# Recognizing a mixed polar and apolar surface on molybdopterin synthase

An exposed aromatic ring offers a binding partner surface to bury, but the polar groups beside it lose their water in the process and need hydrogen bonds in return. A site on the catalytic subunit of Roseibacillus molybdopterin synthase posed this problem for a nanobody: tryptophans, prolines and a leucine lay among a histidine, hydroxyl groups and charged side chains. All structures and binding changes described here were computational predictions, not observations.

Target sequence: MFSITTQLIDPAPLIAAVESPSSGALVVFEGRVRNHHLGKDVIALNYTSHPTLAQSEGQKLVDETLAKFPDVEAIAATHRTGYLKVGEKAVAIAVSSPHRPAAFAACDYLAAQLKNRLPVWKEEHFADGEVSWTK

Starting nanobody: EVQLQESGGGLVQAGGSLRLSCAASGSLSRFQFAGWYRQAPGKQREVVAVINKRGSPFYVDSVKGRFTISRDNAKNTVYLQMNSLKPEDTAVYYCNVLYGVSLDDQEWGKGTLVTVSS

Numbering runs sequentially along each chain, without an antibody scheme. At the outset, binder Phe33 in CDR1 lay against target Ser49, His50 and Trp121. CDR2 covered target Leu53, Pro119, Trp121 and Trp133, while CDR3 met Pro51 at the start of a helix. The framework also took part, its Asp61 forming salt bridges with target Lys60 and Arg117. Each mutant was built on, and compared with, the best design so far, called the reference.

## 1. Phe58Gln

With Phe58Gln in place, the nanobody was predicted to bind better, and it became the reference. In CDR2, the phenyl ring had touched target Leu53, Glu57, Pro119 and Trp121; glutamine kept only Leu53 and Pro119. Binder Ser56 lost its hydrogen bond to target Trp121, while binder Val47 reached target Thr52 and binder Val101 reached Thr48 and Thr81. The gain may have reflected this resettling more than the amide itself.

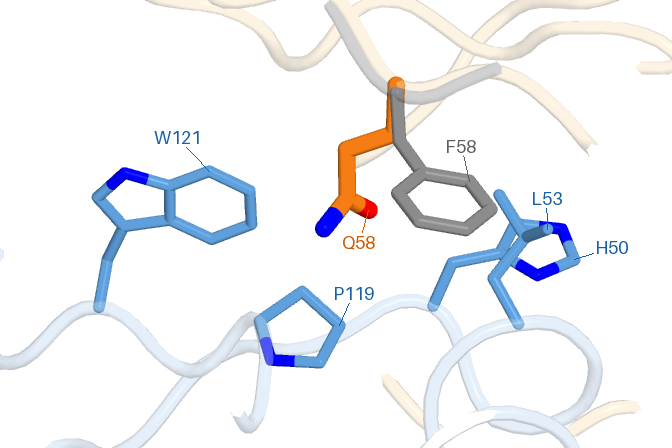
Phe58Gln near target His50, Leu53, Pro119 and Trp121, with the old binder laid onto the new pose (old side chain gray, new orange, target residues blue). Each close-up shows one of several predicted models, with close polar atoms joined by dashes; some don't hold up in repeat predictions, and the text doesn't count them.

## 2. Arg54His and Leu103Tyr

The Arg54His and Leu103Tyr mutant, modelled with the target, was seemingly a weaker binder. In the reference, CDR2 Arg54 rested on target Trp133 and CDR3 Leu103 on target Pro51. Rigid rings may have fitted less readily than these flexible chains, but the mutant could not be placed reliably enough to tell.

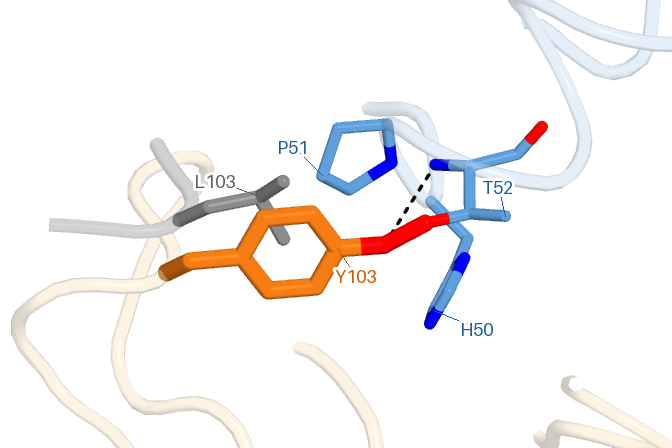
Leu103Tyr beside target His50, Pro51 and Thr52.

## 3. Val50Thr and Leu98Ile

The effect of Val50Thr and Leu98Ile was to reduce predicted binding sharply. CDR2 Val50 had contacted target His50 and Leu53, and CDR3 Leu98 had met target Pro51. Both replacements roughly conserved size, but one put a hydroxyl at an apolar contact and the other moved a branch toward the backbone. No dependable complex emerged, and either could have been responsible.

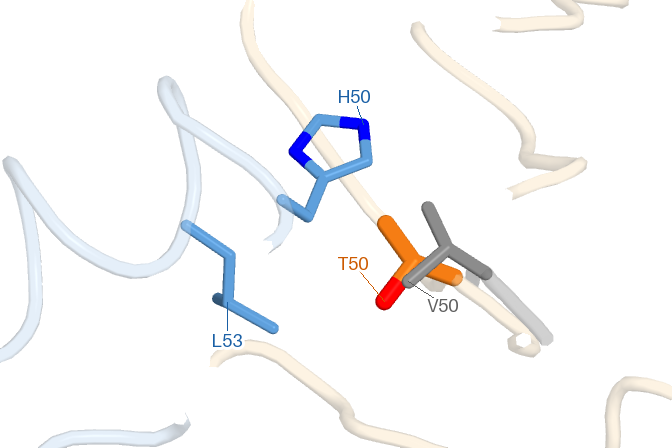
Val50Thr beside target His50 and Leu53.

## 4. Phe33Ile and Leu98Thr

In the predictions, Phe33Ile with Leu98Thr appeared to compromise binding severely. The binder gave up the ring that had spanned target Ser49, His50 and Trp121, along with the leucine against target Pro51. Shorter, branched side chains probably could not cover the same surface, although their own contacts remained unresolved.

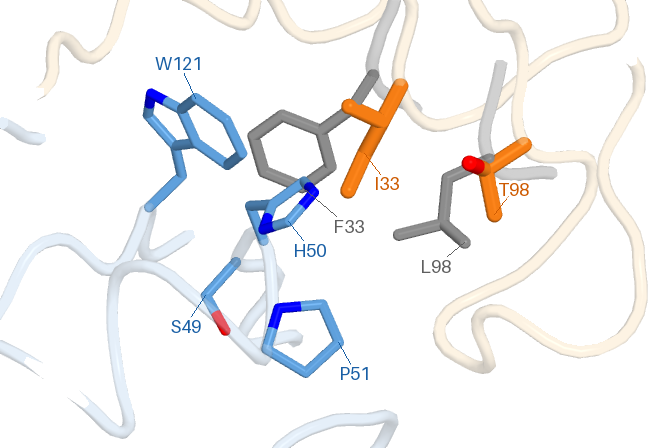
Phe33Ile and Leu98Thr with target Ser49, His50, Pro51 and Trp121.

## 5. Asn52His and Arg54Lys

Asn52His with Arg54Lys brought a probable impairment of computed binding. In CDR2, Asn52 had only grazed target Trp121 and Trp133, whereas histidine lay against Trp121 and hydrogen-bonded to target Thr48. Lysine preserved the arginine's contact with Trp133. The contacts therefore did not explain the loss, and an added hydrogen bond was no guarantee of improvement.

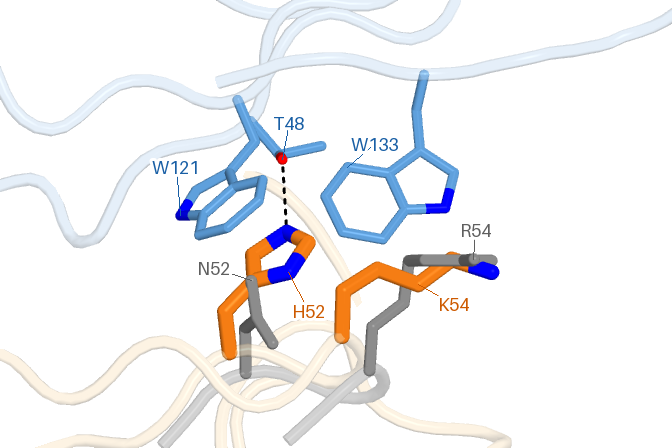
Asn52His and Arg54Lys with target Thr48, Trp121 and Trp133.

## 6. Gln32Glu, Gln58Phe and Val101Ser

With Gln32Glu, Gln58Phe and Val101Ser in place, the nanobody was expected to bind about as well as the reference, which was retained. CDR1 Glu32 added a hydrogen bond to target Thr48, and the restored Phe58 regained target Glu57 and Trp121. In CDR3, Ser101 exchanged the valine's contacts for a hydrogen bond to the backbone of target Ser49. These polar gains may have offset the return of the less favored phenylalanine.

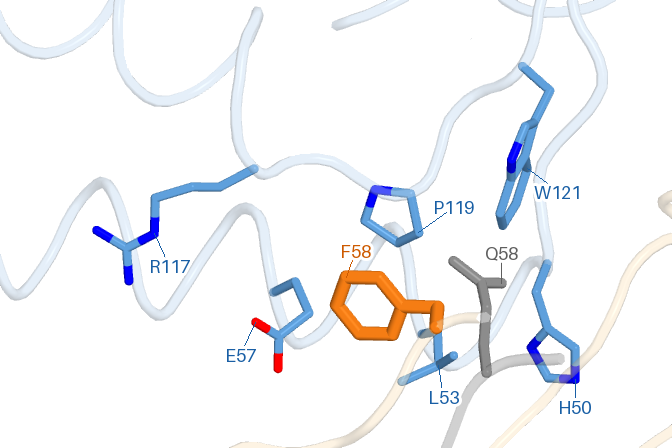
Gln58Phe among target His50, Leu53, Glu57, Arg117, Pro119 and Trp121.

## 7. Arg54Tyr and Gln58Trp

Modelled in the complex, the Arg54Tyr and Gln58Trp mutant seemed little different as a binder and was not carried forward. Tyr54 stayed against target Trp133 and hydrogen-bonded to Glu123. Trp58 covered target Leu53, Glu57, Pro119 and Trp121 and hydrogen-bonded to the Arg117 backbone. Binder Val47 and Val101, however, lost their recently acquired contacts, so the rings perhaps redistributed the interface without improving it.

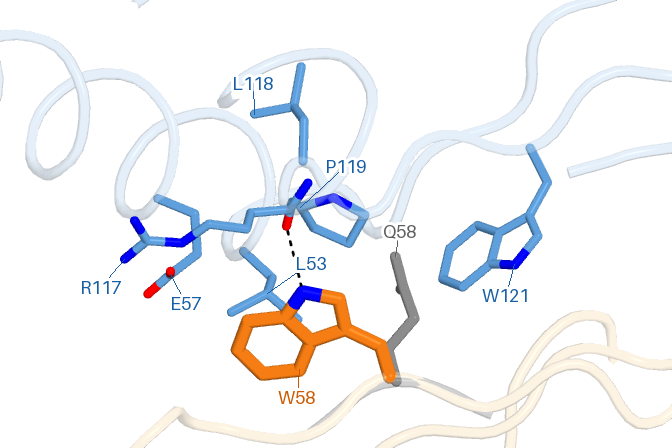
Gln58Trp near target Leu53, Glu57, Arg117, Pro119 and Trp121, with the old binder laid onto the new pose.

## 8. Phe33Gln

What Phe33Gln did to predicted binding was reduce it greatly. No trustworthy bound arrangement was found, but this lone replacement isolated the importance of binder position 33. A flexible amide presumably could not stand in for a flat ring against target His50 and Trp121. The same exchange had been favorable at position 58, so its value depended on the surroundings.

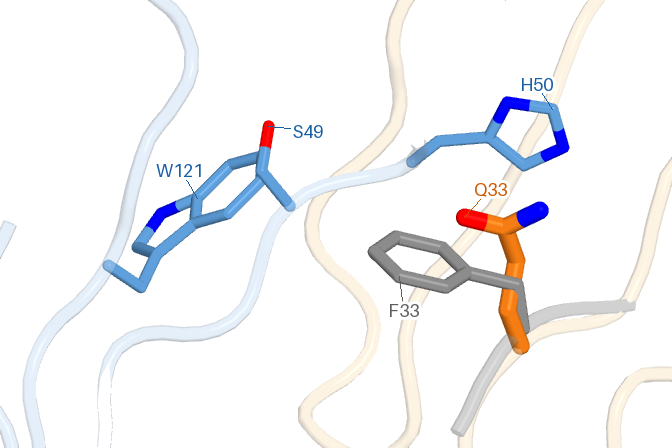
Phe33Gln near target Ser49, His50 and Trp121, with the mutant laid onto the earlier design's pose.

## 9. Leu28Ile and Gln58Met

Leu28Ile with Gln58Met appeared to boost modelled binding, and both entered the reference. Neither residue at CDR1 position 28 held a lasting target contact. Met58 left target Leu53 and lay along Pro119, Val120 and Trp121, while binder Ser56 recovered its hydrogen bond to Trp121. Binder Asp61 lost its salt bridge to target Lys60. A pliable thioether following the apolar loop was the likelier source of the gain, though it was not tested alone.

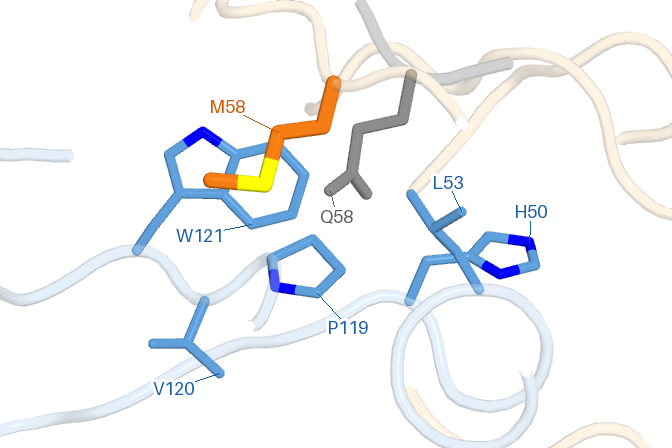
Gln58Met with target His50, Leu53, Pro119, Val120 and Trp121.

## 10. Leu98Met and Leu103Asp

For Leu98Met with Leu103Asp, the prediction was a probable impairment. Met98 preserved the contacts that leucine now made with target His50 and Pro51, but Asp103 no longer held on to Pro51. A short carboxylate is a poor partner for a proline ring, which suggested a cost at binder position 103 without excluding one at 98.

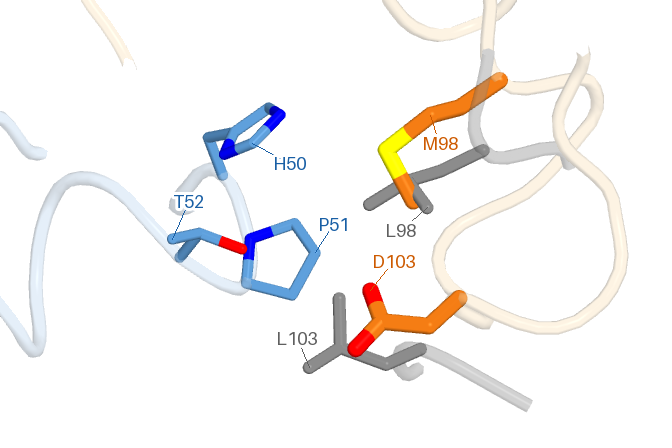
Leu98Met and Leu103Asp beside target His50, Pro51 and Thr52.

## 11. Phe33Leu, Ser56Val and Tyr59Leu

Carrying Phe33Leu, Ser56Val and Tyr59Leu, the nanobody was predicted to bind far worse. Leucine kept position 33 apolar but removed its ring, and valine lacked the hydroxyl of Ser56, which had hydrogen-bonded to target Trp121. CDR2 Tyr59 had only brushed target Leu53. The result fitted a need for aromatic character at 33, but the pose was uncertain and the effects were inseparable.

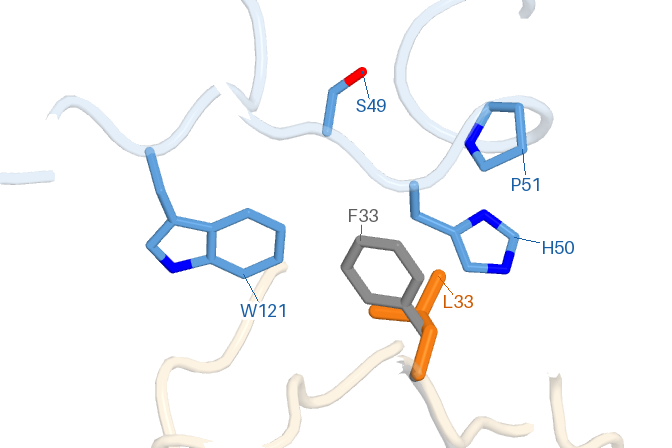
Phe33Leu near target Ser49, His50, Pro51 and Trp121, with the mutant laid onto the earlier design's pose.

## 12. Pro57Met and Asn96Ser

The Pro57Met and Asn96Ser mutant was, as modelled, a much weaker binder, with no well-defined position on the target. CDR2 Pro57 had made only glancing contact with target Trp121 and Lys135, and CDR3 Asn96 had made none that persisted. Direct contacts thus explained little. Either residue may have helped to shape its loop, proline by restricting the backbone.

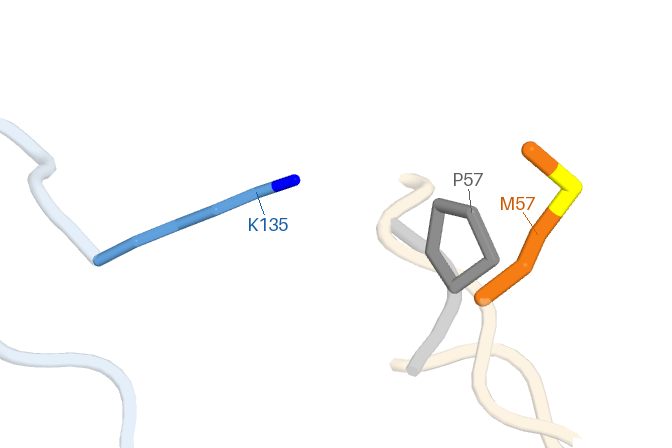
Pro57Met beside target Lys135.

## 13. Gln32Glu and Phe33Tyr

Relative to the reference, Gln32Glu and Phe33Tyr improved predicted binding, and both were kept. Tyr33 retained the ring contacts with target Ser49, His50 and Trp121, reached Pro51 and hydrogen-bonded to the Ser49 backbone. Glu32 made no stable contact where glutamine had skimmed target Thr48, and binder Arg54 lost a salt bridge to target Glu123. The contacts pointed to the added hydroxyl, although the pair was not separated.

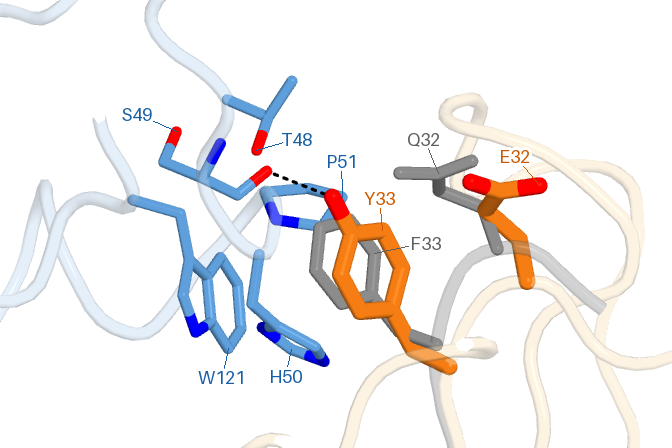
Phe33Tyr and Gln32Glu with target Thr48, Ser49, His50, Pro51 and Trp121.

## 14. Tyr33Trp and Val50Phe

Tyr33Trp with Val50Phe appeared to undermine computed binding severely. Both reference residues adjoined target His50, with Val50 also against Leu53, and both replacements were larger. Crowding around the histidine and loss of the tyrosine hydroxyl were reasonable explanations, but no reliable geometry was available to support them.

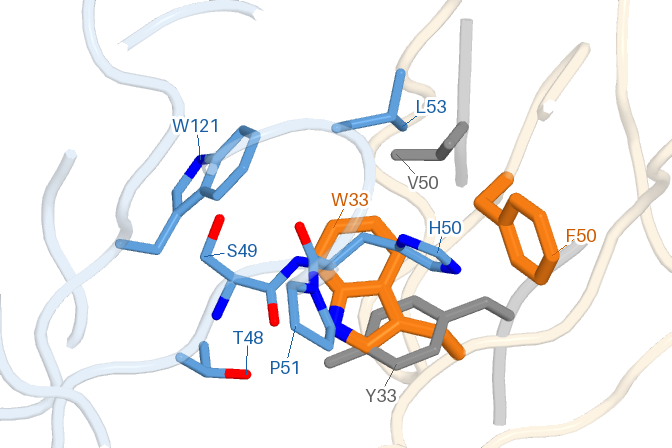
Tyr33Trp and Val50Phe among target Thr48, Ser49, His50, Pro51, Leu53 and Trp121.

## 15. Tyr33Phe and Met58Phe

Tyr33Phe with Met58Phe gave a large predicted impairment. Phe33 lost the hydrogen bond to target Ser49 and the contact with Pro51, while Phe58 traded target Val120 for Leu53 and Glu57. In the framework, Tyr37 switched its hydrogen bond from target Thr52 to His50, and Asp61 lost a backbone hydrogen bond with target Glu57 and approached the like-charged Glu64. Restoring the starting rings thus seemed to disturb the wider interface.

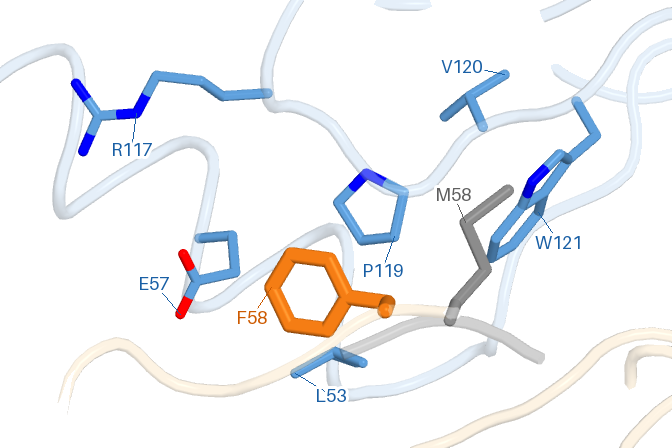
Met58Phe with target Leu53, Glu57, Arg117, Pro119, Val120 and Trp121.

## 16. Lys53Ser, Tyr59Phe and Val101Gly

With Lys53Ser, Tyr59Phe and Val101Gly in place, the nanobody was expected to bind better, and it became the reference. CDR2 position 53 had no persistent target contact before or after, and positions 59 and 101 still only skirted target Leu53 and Pro51, respectively. Framework Tyr37 gained packing against target Thr52. So small a change did not clearly explain the improvement or single out a replacement.

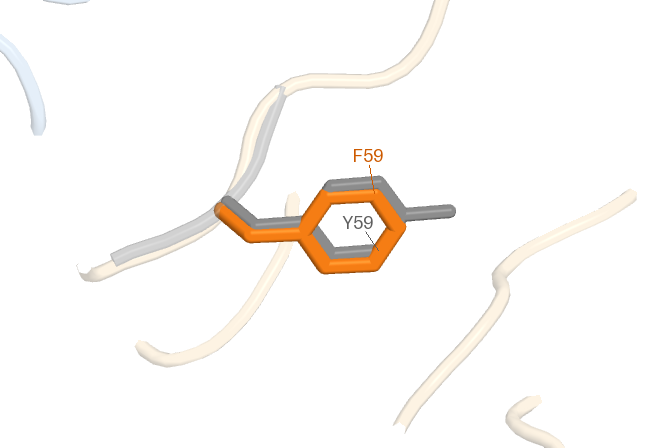
Tyr59Phe, with no target residue near enough to be drawn.

## 17. Ser56Asp and Leu98Gly

The Ser56Asp and Leu98Gly mutant, modelled with the target, seemed a far weaker binder, and its placement was unreliable. Aspartate introduced a charge where serine had nestled against target Trp121 and hydrogen-bonded to it. Glycine removed the side chain covering target His50 and Pro51. Desolvating the carboxylate, leaving a gap, or both could have accounted for the loss.

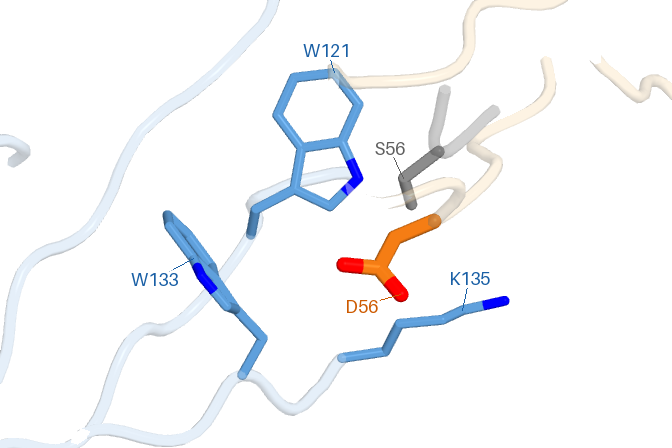
Ser56Asp near target Trp121, Trp133 and Lys135.

## The resulting design and the preferences of the site

The best design was mutant 16, which carried Leu28Ile, Gln32Glu, Phe33Tyr, Lys53Ser, Phe58Met, Tyr59Phe and Val101Gly relative to the start. It was predicted to bind far better than the starting nanobody, and its interface was modelled with moderate confidence.

Final nanobody: EVQLQESGGGLVQAGGSLRLSCAASGSISRFEYAGWYRQAPGKQREVVAVINSRGSPMFVDSVKGRFTISRDNAKNTVYLQMNSLKPEDTAVYYCNVLYGGSLDDQEWGKGTLVTVSS

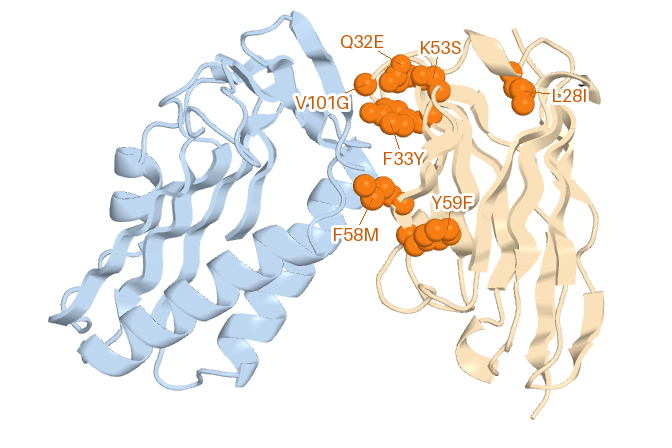
The final complex, with the target in pale blue, the binder in pale orange and side chains differing from the start as orange spheres.

The predictions favored close, mostly apolar cover over target His50, Pro51, Leu53 and Trp121, supplemented by well-placed hydrogen bonds. Binder position 33 gave the clearest lesson: a six-membered aromatic ring suited it, preferably a tyrosine able to reach the backbone of target Ser49. At binder position 58, flexible side chains featured in the improvements, with methionine lying along target Pro119, Val120 and Trp121, whereas mutants that introduced rings brought no gain.

Around these, the favored binder kept Val50, Leu98 and Leu103 as aliphatic partners for target His50 and the adjoining helix, small neutral Asn52 and Ser56 at target Trp121, and Arg54 against target Trp133. Its framework supplied Tyr37 and Val47 at target Thr52 and an Asp61 salt bridge to target Arg117, although those positions were never varied.

The predictions most directly disfavored losing the ring at binder position 33. On evidence from combined replacements only, they also argued against enlarging 33 and 50 together, making 50 polar, shortening or reshaping Leu98, placing carboxylates at 56 or 103, and assuming that Pro57 and Asn96 were dispensable because they made so little contact.